Student: The target is a YpoC-like domain-containing protein from Planococcus: MMLSRKSIDQAVSPFYEDWANVGHEIQSCFQRQAGDCRELIEHGYQIYEALRTTLDEMFGNTAPSPLNENERLEFVRNSKSAHAASRQLEQLFGELKKKIARIKIGYPAE

The starting design is a 79-residue minibinder: MKLSEEEKEKLAKKVAEELKKELSKAIEKVKKETGGNYSQERLRAVADPVDDRLQDILRKKGMWKAALKLMEVVDEMLS

Where do they meet?

Tutor: Every structure here is predicted, and every outcome is computed from those structures rather than measured. On binder helix 3, W64 lies against target L67, N68 and R72, while binder L68, M71 and E72 gather around target F75. On binder helix 2, D48, D51 and D52 form salt bridges with target R87, and binder R59 reaches target Q91 and E95. Each variant is compared with the parent, the best design so far.

Student: What does W64Y/K65N/M71W do?

Tutor: Predicted affinity falls sharply. In the parent, W64 covers its patch, K65 touches target E71, and M71 nestles among target F75, A84, R87 and Q88. The variant has no reliable placement. Tryptophan may be too bulky to replace methionine, but no single mutation can be blamed.

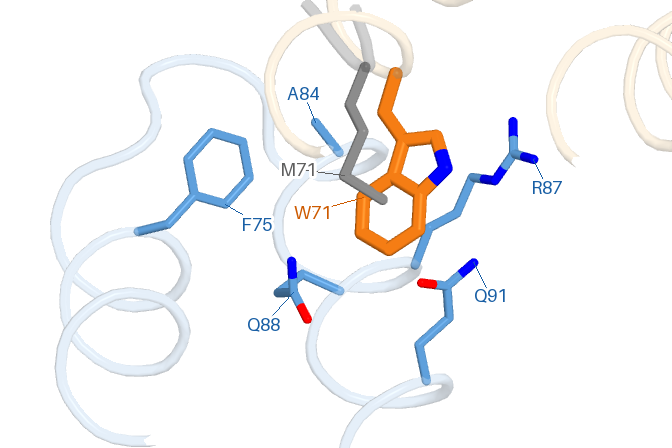
Binder M71W is shown near target F75, A84, R87 and Q88, with the old side chain gray, the new one orange and target residues blue. In every panel, a dashed line is a polar contact in that particular model; some don't hold up in repeat predictions, and the text doesn't count them.

Student: And K65R?

Tutor: Predicted affinity is essentially unchanged, so the parent stays. Arginine turns simple packing against target E71 into a salt bridge, but binder D52 loses its hydrogen bond to target Q91, and binder R59 its bridge to target E95. Gain and losses may cancel.

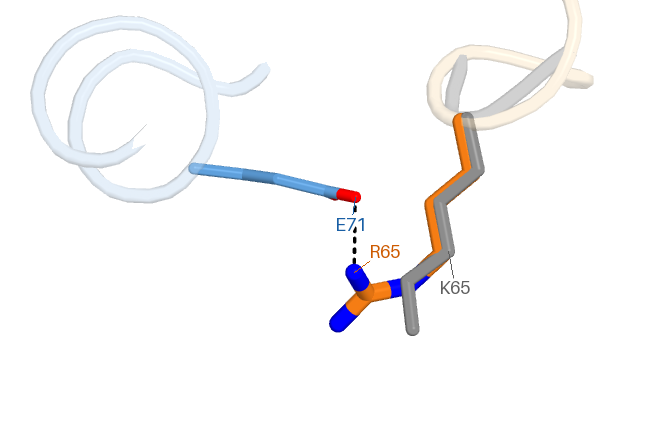
Binder K65R appears beside target E71.

Student: What about D51R?

Tutor: It is expected to hurt. Aspartate pairs with target R87, whereas the arginine variant cannot be docked with confidence. Repulsion between the positive side chains is a plausible cause.

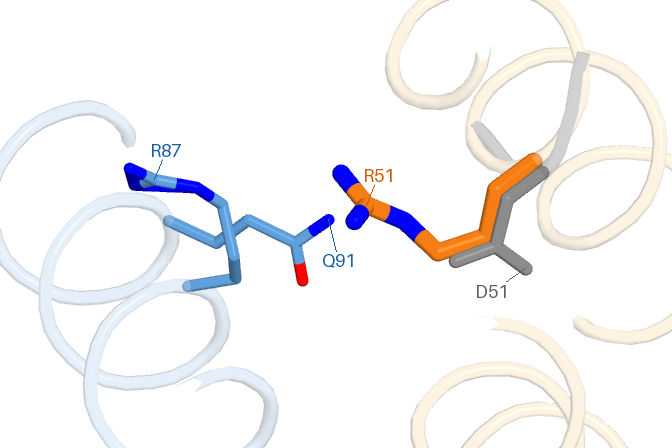
Binder D51R is drawn with target R87 and Q91.

Student: How does E41T fare?

Tutor: The calculation is about neutral, and the mutation is not kept. Glutamate on helix 2 rests against target Q31, which the shorter threonine only grazes, and binder R59 loses its bridge to target E95. Neither contact seems decisive here.

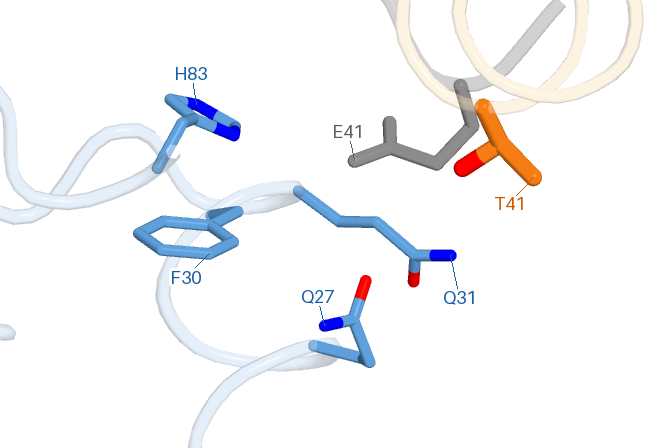
Binder E41T is shown with target Q27, F30, Q31 and H83.

Student: What happens with E41Y/D52Y/R59S?

Tutor: This variant is strongly disfavored, with no dependable binding arrangement. It replaces the side chain touching target Q31 and removes the charges that pair with target R87 and E95. Losing those polar links could explain it, though the mutations' effects cannot be separated.

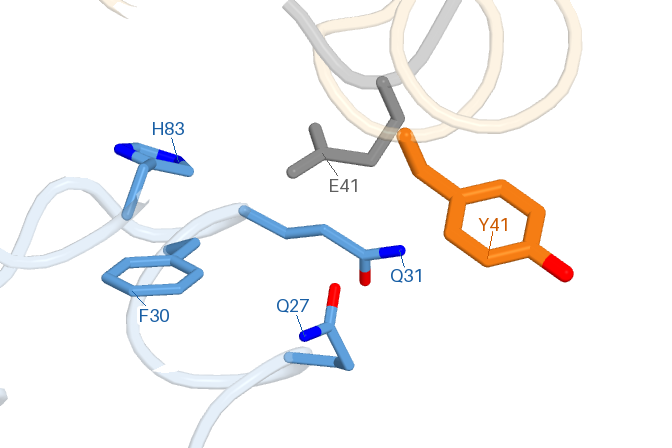
Binder E41Y appears with target Q27, F30, Q31 and H83.

Student: And D51A?

Tutor: Predicted affinity rises, and this becomes the parent. Alanine gives up the packing and salt bridge with target R87. Binder E41 also stops packing against target Q31, and binder D52 loses its hydrogen bond to target Q91, so the contacts do not explain the gain. Since alanine outranks both aspartate and arginine, a small, uncharged residue may simply suit this spot.

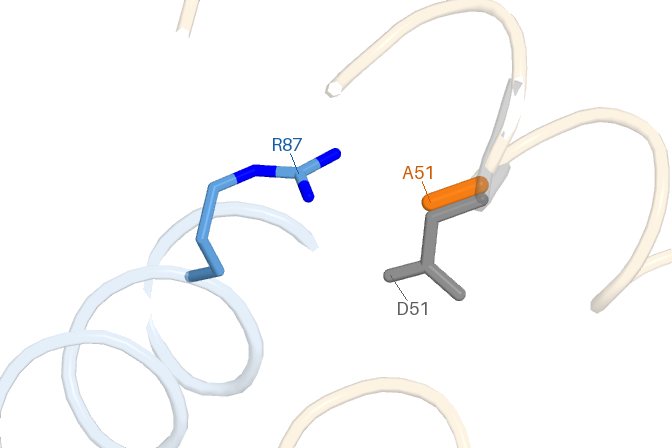
Binder D51A is drawn beside target R87.

Student: What does E72T do?

Tutor: It is expected to hurt badly. The binder's glutamate lies against target F75 and hydrogen-bonds to target S79, but with threonine the placement becomes uncertain. A short, branched side chain probably cannot reach both partners.

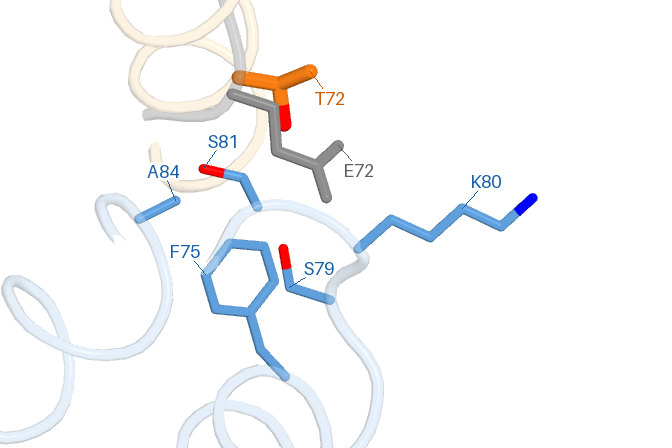
Binder E72T is laid onto the parent's pose near target F75, S79 and S81.

Student: How about E41S/D48Y/L68E?

Tutor: Predicted affinity drops steeply, and no trustworthy complex emerges. In the parent, E41 hydrogen-bonds to target Q31, D48 pairs with target R87, and L68 sits against target E71, F75 and Q88. Burying a negative charge near target E71 looks costly, but the other mutations may contribute.

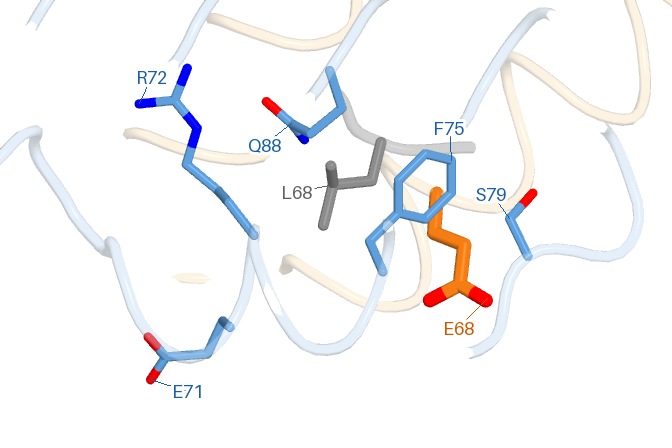
Binder L68E is shown among target E71, R72, F75 and Q88.

Student: And L68V?

Tutor: That variant is expected to be a much weaker binder. Leucine's fit against target E71, F75 and Q88 gives way to an unsettled complex. Valine is also hydrophobic, but it is shorter and branches nearer the backbone, which suggests that reach and shape matter here.

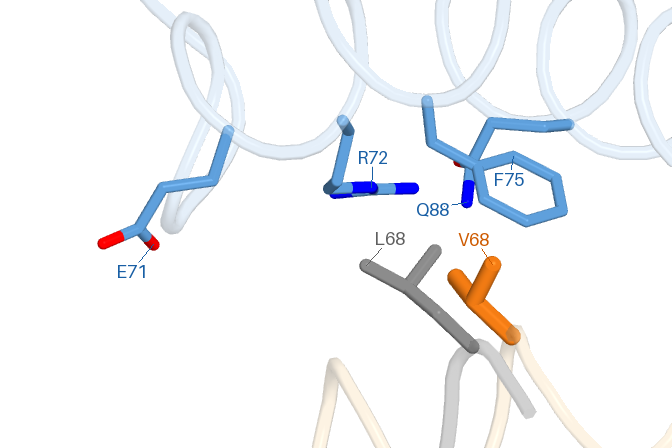
Binder L68V appears among target E71, R72, F75 and Q88.

Student: What comes of A26K/K29E/D48N?

Tutor: The calculation favors it, and all three mutations carry forward. Binder positions 26 and 29, on helix 1, have no lasting target contact before or after. N48 still leans on target R87 but lacks aspartate's salt bridge. That bridge appears dispensable, although the contacts do not reveal which mutation supplies the gain.

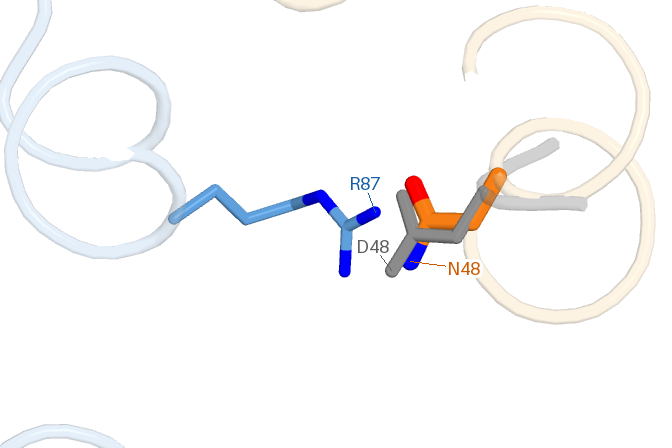
Binder D48N is drawn next to target R87.

Student: What about N48Y?

Tutor: Predicted affinity falls. Tyrosine touches target R87 as asparagine does, but binder L68 loses contact with target E71, and binder M71 with target F75 and Q88. The large ring may shift the binder enough to loosen helix 3.

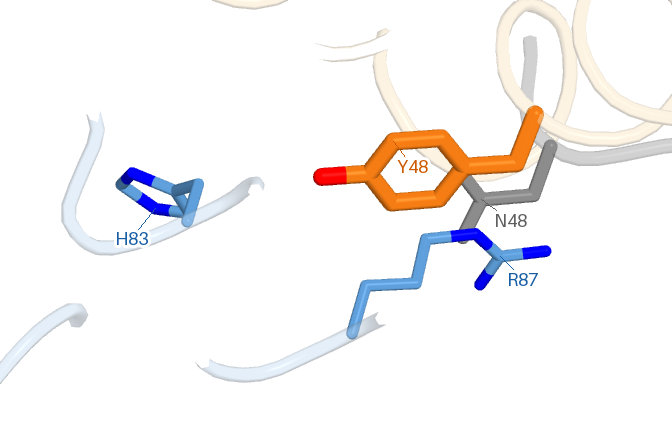
Binder N48Y is shown with target H83 and R87.

Student: And N48D/L54I/R59K?

Tutor: The combination is disfavored by the calculation. D48 regains the salt bridge to target R87, and binder position 54 makes no steady target contact either way. K59, like arginine, hydrogen-bonds to target Q91 and sits near the positive target R72, but it misses the bridge to target E95. That loss may matter, though no mutation is isolated.

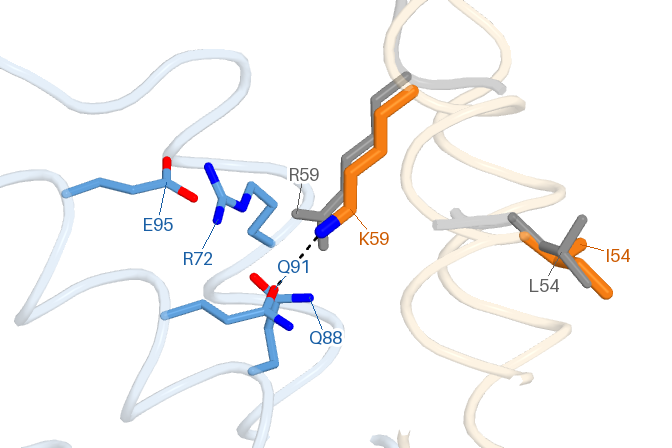
Binder R59K/L54I appears with target R72, Q88, Q91 and E95.

Student: How does V73E fare?

Tutor: It is expected to help, and it joins the parent. Neither residue at this helix 3 position steadily touches the target, and binder M71 loses contact with target A84, so the contacts offer no explanation. Glutamate generally suits a helix better than valine, which might play a part.

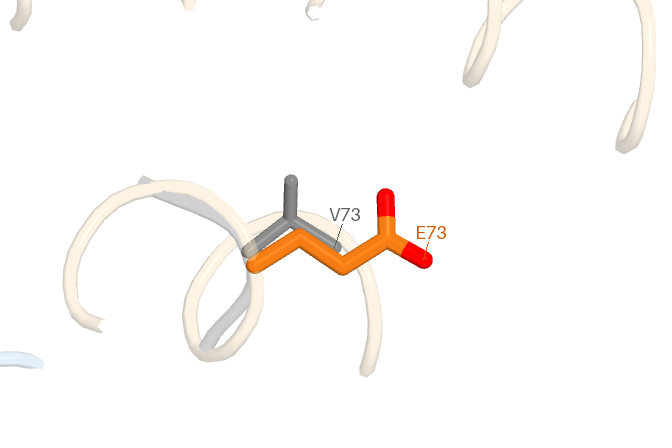
Binder V73E is shown with no target residue close enough to draw.

Student: What does D52T do?

Tutor: A weaker binder is expected. The salt bridge to target R87 becomes a hydrogen bond, and binder R59 loses its hydrogen bond to target Q91. With binder positions 48 and 51 now neutral, target R87 may depend on D52 for a countercharge.

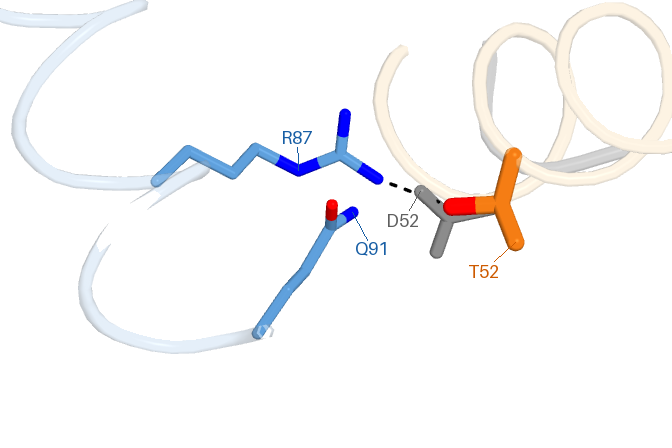
Binder D52T is drawn with target R87 and Q91.

Student: What about L68E/E72D/D75E?

Tutor: Predicted affinity falls a long way, leaving no credible docked arrangement. The parent's L68 and E72 flank target F75, while its D75 touches and hydrogen-bonds to target S81 and H83. The variant puts a charge in place of leucine, shortens one acid and lengthens another. Any of these could spoil the fit.

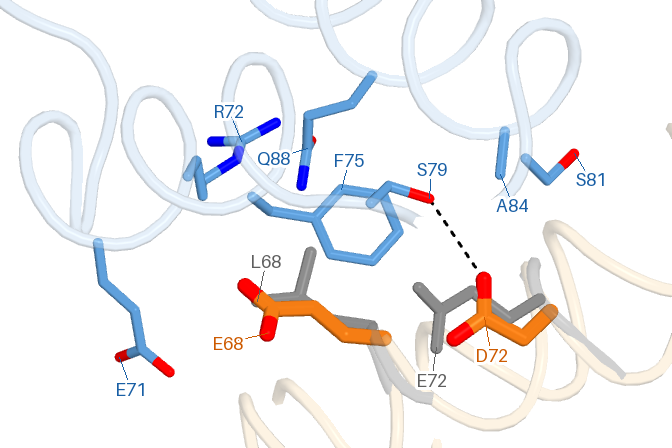
Binder L68E/E72D appears near target E71, F75, S79 and Q88.

Student: And D75S?

Tutor: This mutation is expected to hurt. Serine keeps the hydrogen bond to target S81, but loses the one to target H83 and the packing against both. It is probably too small to span them.

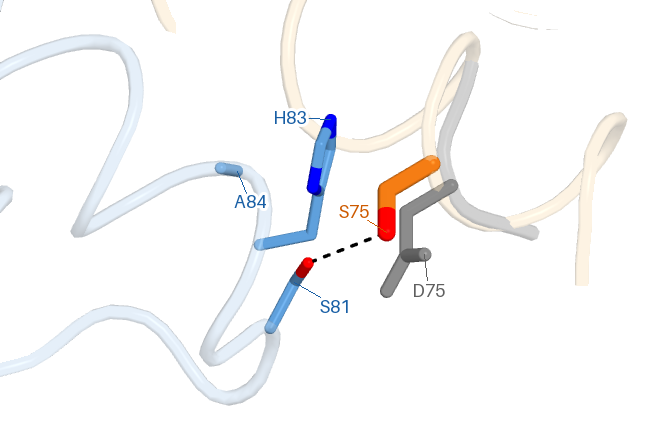
Binder D75S is shown with target S81, H83 and A84.

Student: Which design comes out best overall?

Tutor: The one carrying A26K/K29E/D48N/D51A/V73E. It has a confidently predicted interface and is expected to be a far stronger binder than the starting design.

Its sequence is: MKLSEEEKEKLAKKVAEELKKELSKKIEEVKKETGGNYSQERLRAVANPVADRLQDILRKKGMWKAALKLMEEVDEMLS

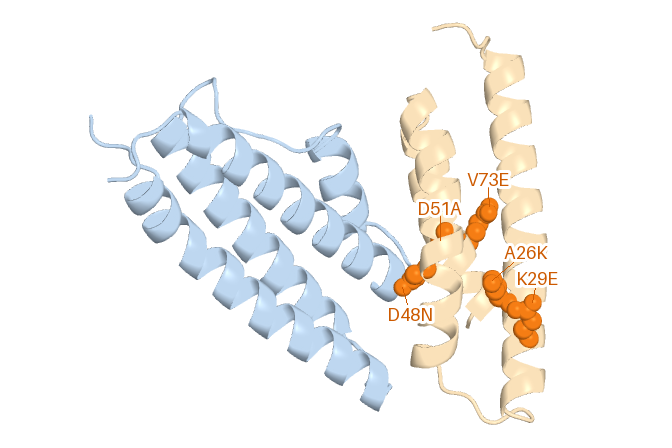
The whole final complex shows the target in pale blue and the binder in pale orange, with side chains that differ from the start as orange spheres.

Student: So what does this target want from a binder?

Tutor: The predictions favor a hydrophobic face on binder helix 3, with W64 against target L67, N68 and R72, and binder L68 and M71 against target F75. The case for leucine is clearest, since W64 and M71 change only within a combined variant. Alongside that face, they favor a long glutamate at binder position 72 to reach target F75 and S79, and aspartate at binder position 75 to span target S81 and H83.

On binder helix 2, they favor D52 as the charged partner of target R87, with a small, neutral residue at binder position 51 and, less certainly, asparagine at 48. Binder R59 links target Q91 and E95, and binder R44 rests on target H83, though neither is varied alone. Binder positions 41 and 65 tolerate some change.

The calculation disfavors shortening binder residues 68, 72 or 75, placing arginine at 51, putting a bulky ring at 48, or removing the charge at 52. An extra salt bridge does not guarantee higher predicted affinity, and a mutation outside the interface, such as V73E, can raise it.